Engineer: The target is a flavin reductase family protein from Alicyclobacillus.

Target sequence: MGDFSQADFRKVMGKFASGVTVVTTEVSGVIHGMTANAFISVSLNPSLVLISVDKRAKTHGYIQETGTFGISILSEEQQTLSNLFAQSSTPDASAGIRYERLNDVPVLADTVATIACELWASYDGGDHTLFVGLVTSLAYSDKNPLLYFGSQYHTLH

Starting minibinder: QPSNYNNNPQSYDDIEDLAEEGEYEEAIERLRNMAEGIEGGEELFDQFLQRLQEAEEEDGELSREQVLELIEQFLERFSPLLRRLIAREAQQ

Folding the sequences together gives this model.
Amino acid sequence: MGDFSQADFRKVMGKFASGVTVVTTEVSGVIHGMTANAFISVSLNPSLVLISVDKRAKTHGYIQETGTFGISILSEEQQTLSNLFAQSSTPDASAGIRYERLNDVPVLADTVATIACELWASYDGGDHTLFVGLVTSLAYSDKNPLLYFGSQYHTLH
Amino acid sequence: QPSNYNNNPQSYDDIEDLAEEGEYEEAIERLRNMAEGIEGGEELFDQFLQRLQEAEEEDGELSREQVLELIEQFLERFSPLLRRLIAREAQQ
Repeated sequence: MGDFSQADFRKVMGKFASGVTVVTTEVSGVIHGMTANAFISVSLNPSLVLISVDKRAKTHGYIQETGTFGISILSEEQQTLSNLFAQSSTPDASAGIRYERLNDVPVLADTVATIACELWASYDGGDHTLFVGLVTSLAYSDKNPLLYFGSQYHTLH
Repeated sequence: QPSNYNNNPQSYDDIEDLAEEGEYEEAIERLRNMAEGIEGGEELFDQFLQRLQEAEEEDGELSREQVLELIEQFLERFSPLLRRLIAREAQQ
């Protein structure tokens, strides 16, 4: 069962190339967010998506409280935002962060795509919770994505 | 504290978790990757490496506490750097 380290596990998971998202929610007028790429589509009817969120993350508790969340799929120009949201759930004094509203759910501006969700269900995933979101609104652009592979950021050339 | 257990283990807590587990080379590599491509980030990483090497030379080996302290110092400087870059971009 445990023939590998957590470092080995993380390394193998990094071999699955992905985009990068920022998950957001709003509590009492304050927008909180976290960088994540544990994101997958679940269902077409109803339209469901899933995110896997560490129980230690502040955003975990905020999603449970609000029952809503936004997902912003980052563009190749947004590596700095990815790094910022990886270390802080609330970029409080950052004057440069532009948010938009998608069905009154906060999302980031200038992304590849955004998704507004209501919390549909939650499932225990060990040290993570699997949050399933009912998609209430979508938007997209023609921008190129920020990619993640091998624990490094990449772009489409 | 963001988490990406499946595909994006670059959260600051994951890096500190690696160092807490004694996986120093992996933690340092992730800090390098985090700083790469960020204006000013590579200089900050080079300063981190210099302090790490100085600590090892003075004590003959690195303790877990020393590694974690140096990582925390890096992150304390990296966050304001990111915020300044984002704010500057918004001014253009």

Analyst: None of these binders has been made or tested, so every structure and binding effect is a prediction.

Engineer: Is there any binding benefit from mutating the binder with N7Y, N8G and M34L?

Analyst: None. Together they're a large predicted liability. In the parent, our starting design, the loop residues Asn7 and Asn8 make backbone hydrogen bonds to target Asn37, and Met34 in helix 2 makes one to target Asn83. The variant has no reliable placement on the target, and the blame can't be divided from this trial alone.

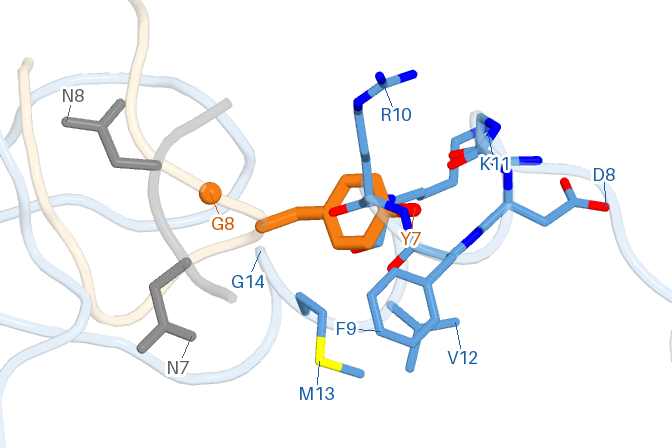
N7Y and N8G overlaid on the parent's pose near target residues Gln6 to Gly14, with old side chains gray, new ones orange and target residues blue. Here and below, any dashes link polar atoms that lie close in one sampled model; some don't hold up in repeat predictions, and the text doesn't count them.

Engineer: Does R30K strengthen or weaken the complex with the target?

Analyst: It weakens the modelled complex greatly. Binder Arg30, in helix 2, rests against target Arg10, and with lysine the binding mode becomes uncertain. Both are positively charged, so I infer that arginine's reach or flat guanidinium group matters.

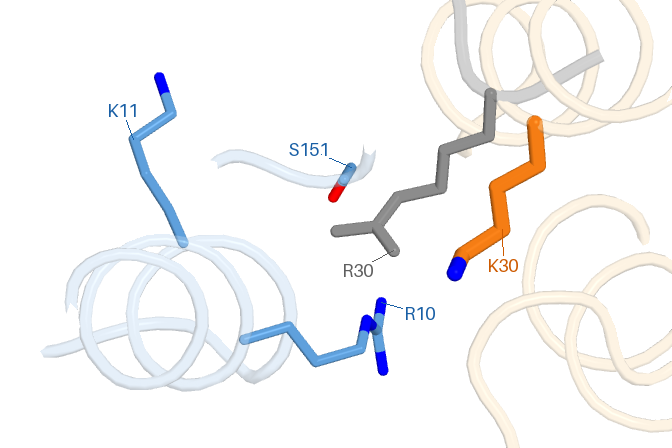
R30K with target Arg10, Lys11 and Ser151.

Engineer: Would you expect P2S to destabilise the complex?

Analyst: No, predicted stability stays about the same. Binder Pro2, in the N-terminal loop, has no lasting contact, and serine only grazes target Met13. Binder Gln10 picks up target Tyr153, to no evident benefit. We keep the parent.

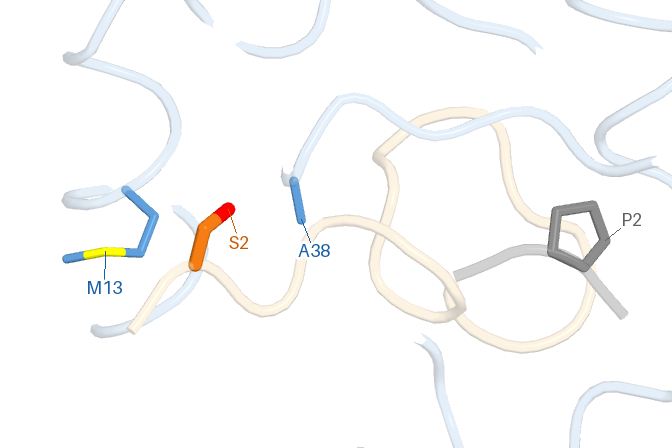
P2S near target Met13 and Ala38, with the old binder overlaid on the new pose.

Engineer: Is binding preserved with N8G on its own?

Analyst: No, predicted binding is reduced. Binder Asn8 has that backbone hydrogen bond to target Asn37, whereas the glycine variant can't be placed with confidence. Glycine may leave the loop too flexible. It could account for part of the first trial's larger loss.

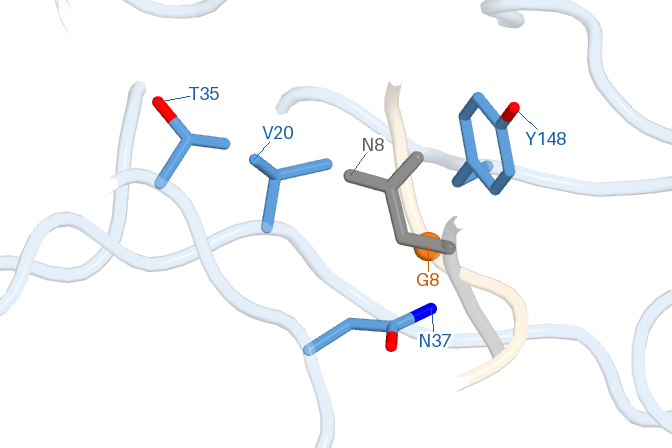
N8G with target Val20, Thr35, Asn37 and Tyr148.

Engineer: Would you expect N7A, L82Y and A87I to loosen the binder's hold?

Analyst: Yes, the predicted hold loosens sharply. Besides Asn7, this changes helix 4 of the binder, where Leu82 nestles against target Thr80, Asn83 and Leu84, and Ala87 skims target Gly96. No dependable pose emerges. The bulkier replacements might crowd that surface, but no mutation is isolated.

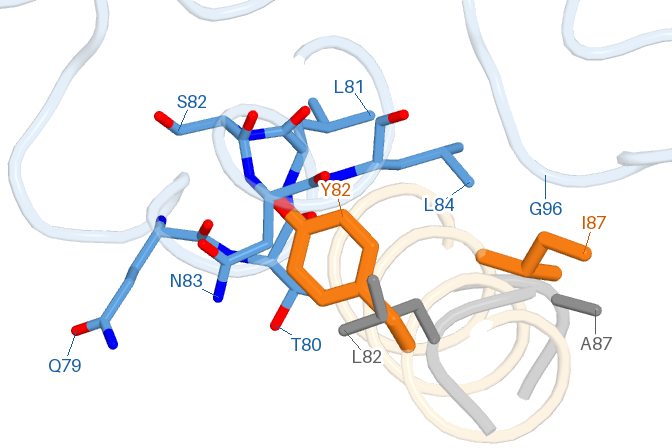
L82Y and A87I overlaid on the parent's pose beside target Gln79 to Leu84 and Gly96.

Engineer: Any binding benefit from Q10I, E21S and I38Y?

Analyst: No, the predicted cost is large. In the parent's loops, Gln10 hydrogen-bonds to the backbone of target Ser151, and Ile38 lies against target Gln79 and Thr80. Binder Glu21, in helix 1, brushes target Gln6 and Arg10. Isoleucine can't supply glutamine's side-chain bond, but the variant's placement is too uncertain to say which change matters.

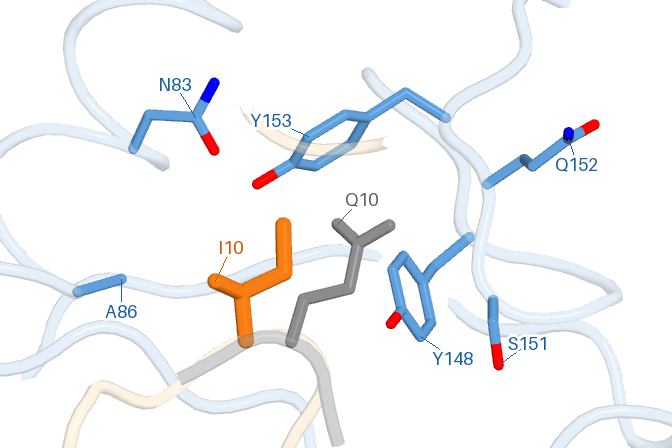
Q10I with target Asn83, Ala86, Tyr148 and Ser151 to Tyr153.

Engineer: Does F78Y strengthen or weaken the complex?

Analyst: It weakens it substantially in the prediction. Binder Phe78, in helix 4, sits against target Asn83, and the tyrosine variant finds no convincing pose. The added hydroxyl may lack room or a hydrogen-bond partner.

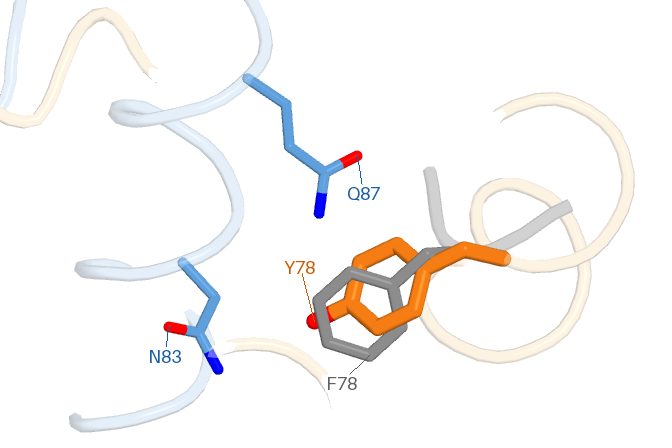
F78Y with target Asn83 and Gln87.

Engineer: Would you expect P9E, Q10M and I86Q to destabilise the complex?

Analyst: No, computed stability is about level, although the pose shifts. Binder Pro9 leans on target Tyr148, while glutamate only skims it and Asn37. Binder Met10 trades the Ser151 hydrogen bond for broad packing on target Val20, Thr35, Ala36, Asn37, Tyr148 and Tyr153. In helix 4, Ile86 covers target Thr80, Leu81, Leu84 and Gly96, whereas glutamine meets Leu84 and Ala95.

Elsewhere, binder Glu36 gains a hydrogen bond to target Gln152, but binder Asp17 loses its salt bridge to target Arg56. Gains and losses seem to cancel, and the parent stays.

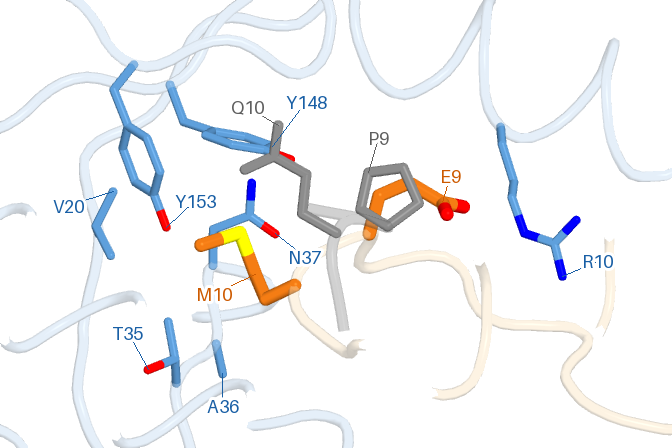
Q10M and P9E with target Arg10, Val20, Thr35 to Asn37, Tyr148 and Tyr153.

Engineer: Is binding preserved with P9W, E26A and N33Q?

Analyst: No, it's predicted to fall steeply. Tryptophan replaces the binder's compact Pro9 beside target Tyr148. In binder helix 2, Glu26 has no stable contact, but Asn33 hydrogen-bonds to target Gln152 and the Ser151 backbone. Glutamine's extra length could misalign those bonds, though with combined mutations and no trustworthy pose, that's conjecture.

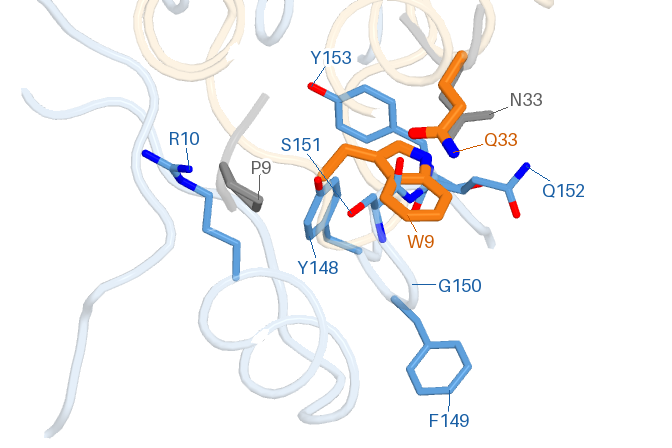
P9W and N33Q overlaid on the parent's pose near target Arg10 and Tyr148 to Tyr153.

Engineer: Would you expect I38V to loosen the hold?

Analyst: Yes, the modelled hold is far looser. Binder Ile38 touches target Gln79 and Thr80, and the valine variant has no well-defined placement. Valine may be too short to keep that packing, while offering no polar bond in exchange.

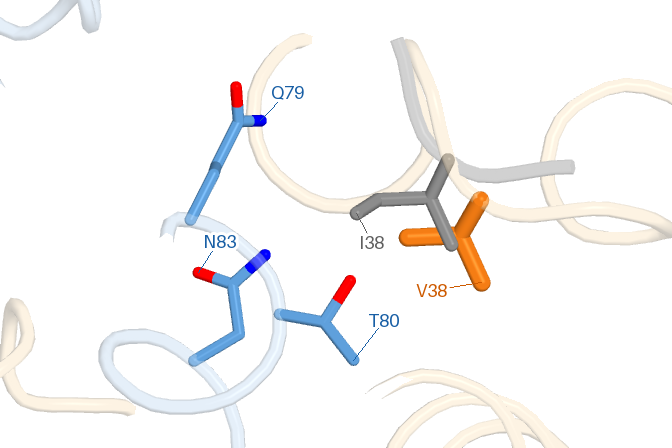
I38V overlaid on the parent's pose beside target Gln79, Thr80 and Asn83.

Engineer: Any binding benefit from E21N?

Analyst: None. It's a major predicted liability, and the pose becomes unreliable. Binder Glu21 only brushes target Gln6 and Arg10, so the contacts don't explain a loss this large. Removing a negative charge near the arginine is a possible cause.

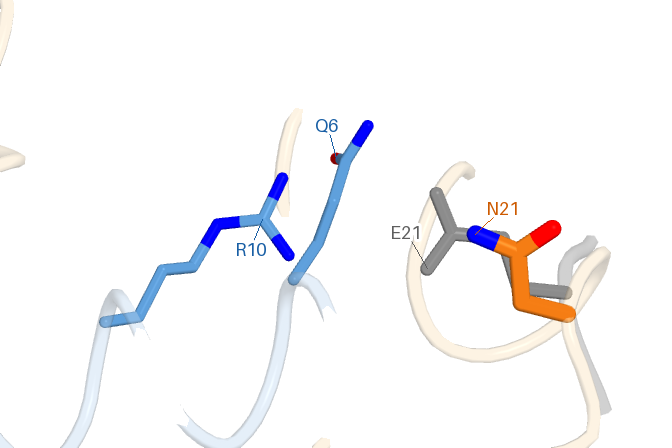
E21N overlaid on the parent's pose beside target Gln6 and Arg10.

Engineer: Do Y12K, E23K and I86A strengthen or weaken the complex?

Analyst: They weaken it, by prediction. Binder Tyr12, in helix 1, hydrogen-bonds to and rests on target Gln87, and the binder's loop residue Glu23 touches target Ala7. Alanine removes most of the side chain that binder Ile86 lays across target Thr80, Leu81 and Leu84. Lost packing or added positive charge could be responsible, but the variant's pose is unresolved.

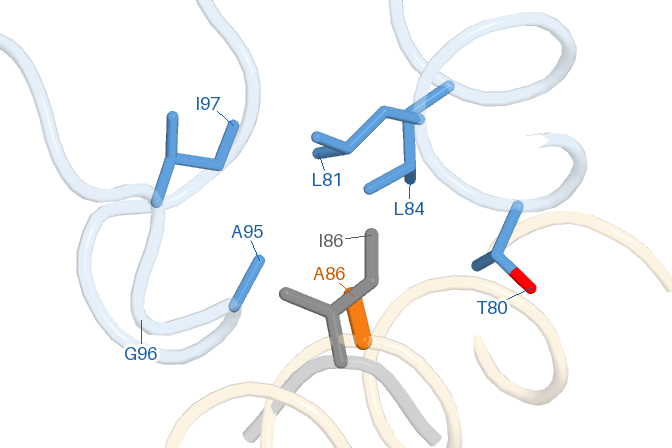
I86A with target Thr80, Leu81, Leu84 and Ala95 to Ile97.

Engineer: Would you expect S3A, Y12F and I38E to destabilise the complex?

Analyst: No, the complex is predicted to be far more stable, and this becomes the parent. Binder position 3 makes no persistent contact either way. Binder Phe12 gives up tyrosine's hydrogen bond to target Gln87 but still lies against it, adding packing and a backbone-to-backbone bond with target Ala86. Binder Glu38 keeps contact with target Thr80 and now hydrogen-bonds to its side chain and backbone, and to target Asn83.

Elsewhere, binder Tyr5, Met34 and Leu85 gain packing on target Phe9, Asn83 and Thr80 respectively, while binder Ile86 loses target Leu84 and Gly96.

Engineer: So which mutation earns the credit?

Analyst: None is isolated. Glu38 is a plausible contributor, since its carboxylate reaches polar partners that isoleucine and valine can't hydrogen-bond with through their side chains.

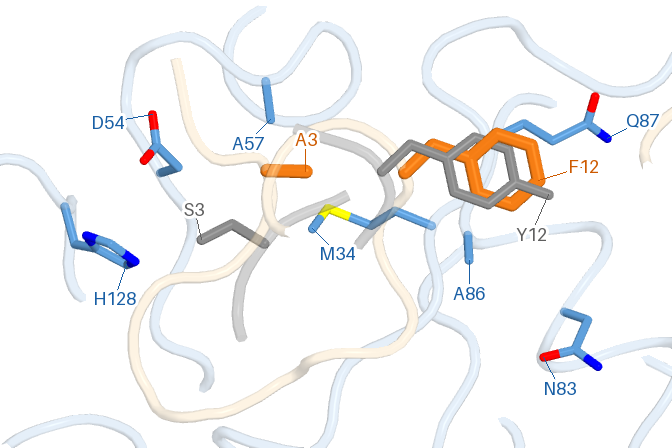
Y12F and S3A with target residues including Asn83, Ala86, Gln87 and His128.

Engineer: Is binding preserved when L18I is added?

Analyst: Preserved and improved, the prediction says, so we carry it forward. In this parent, Leu18 in helix 1 rests on target Arg10, and isoleucine does too. The pose shifts, with binder Glu26 gaining a salt bridge to that arginine and binder Gln10 leaving target Tyr148. The benefit may be indirect, with the different branching reseating the binder.

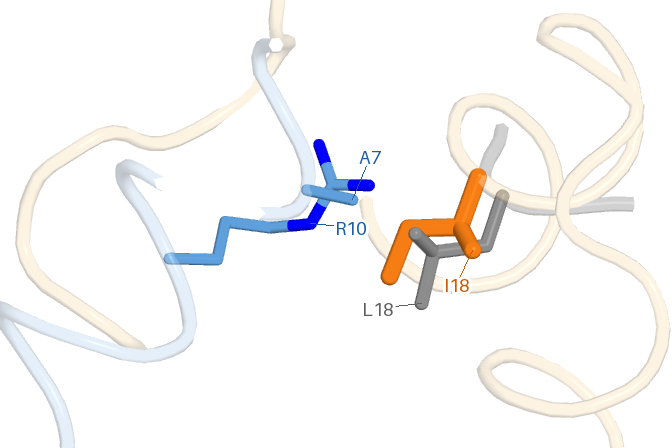
L18I with target Ala7 and Arg10.

Engineer: Would you expect P2L, N4Q and N7M to loosen the hold?

Analyst: No, the predicted hold is about unchanged. None of these binder loop positions has a lasting contact in the current parent. Leu2 now grazes target Leu130, and Gln4 grazes target His128. Binder Met7 makes backbone hydrogen bonds with target Asn37 and lies against target Ala38 and His128. The pose shifts, but the added contacts bring no net gain, so the parent stays.

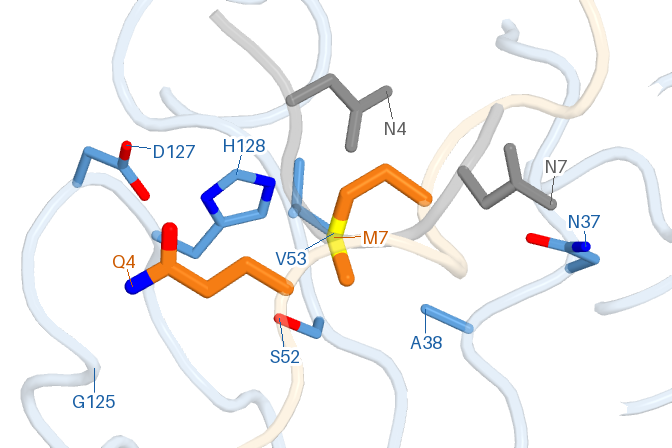
N7M and N4Q near target Asn37, Ala38, Asp127 and His128, with the old binder overlaid on the new pose.

Engineer: Any binding benefit from N4S?

Analyst: No benefit or harm is predicted. Neither asparagine nor serine at binder position 4 engages the target consistently, which fits a neutral swap. We keep the parent.

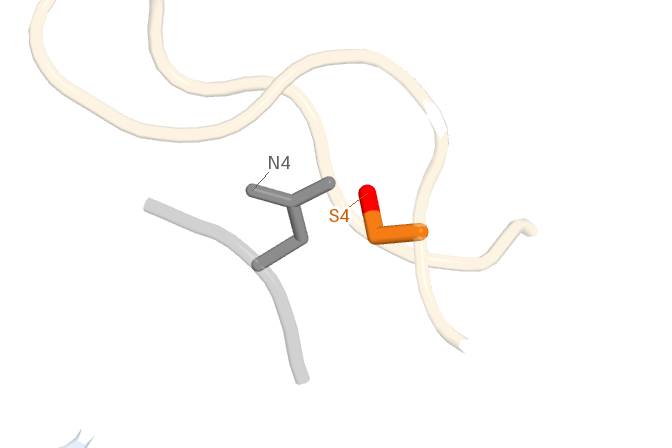
N4S with the old binder overlaid on the new pose and no target residue near enough to draw.

Engineer: Which design is best overall?

Analyst: The one carrying S3A, Y12F, L18I and I38E. Its predicted binding is far better than the starting design's, and its interface is modelled with confidence.

Final sequence: QPANYNNNPQSFDDIEDIAEEGEYEEAIERLRNMAEGEEGGEELFDQFLQRLQEAEEEDGELSREQVLELIEQFLERFSPLLRRLIAREAQQ

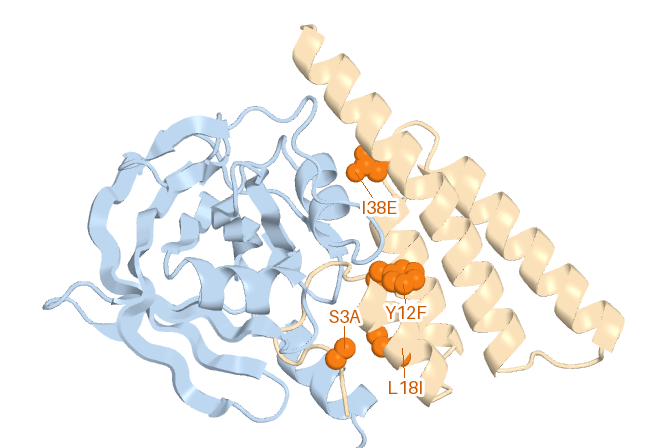
The whole final complex, with the target pale blue, the binder pale orange and side chains that differ from the start as orange spheres.

Engineer: What does this target want from a binder?

Analyst: The predictions favor both hydrophobic and polar partners for the target's Gln79 to Leu84 stretch. In the final model, binder Phe78, Leu82, Leu85 and Ile86 supply the packing. Binder Glu38 hydrogen-bonds to target Thr80 and Asn83, while binder Met34 and Glu36 add backbone bonds to target Asn83 and Gln79.

They also favor acidic side chains facing the target's arginines: binder Glu21 and Glu26 for Arg10, with Ile18 packed against it, and binder Asp17 for Arg56. Binder Arg30 and Asn33 provide hydrogen bonds around target Ser151 and Gln152, even though Arg30 sits near the like charge of target Arg10. Binder Phe12 is retained, but isn't among the final model's main contacts.

They argue against assuming that conservative mutations are safe, since R30K, F78Y, I38V and E21N each carry a large predicted cost in the starting design. N8G is also one to avoid, while changes at binder positions 2 and 4 appear to offer little.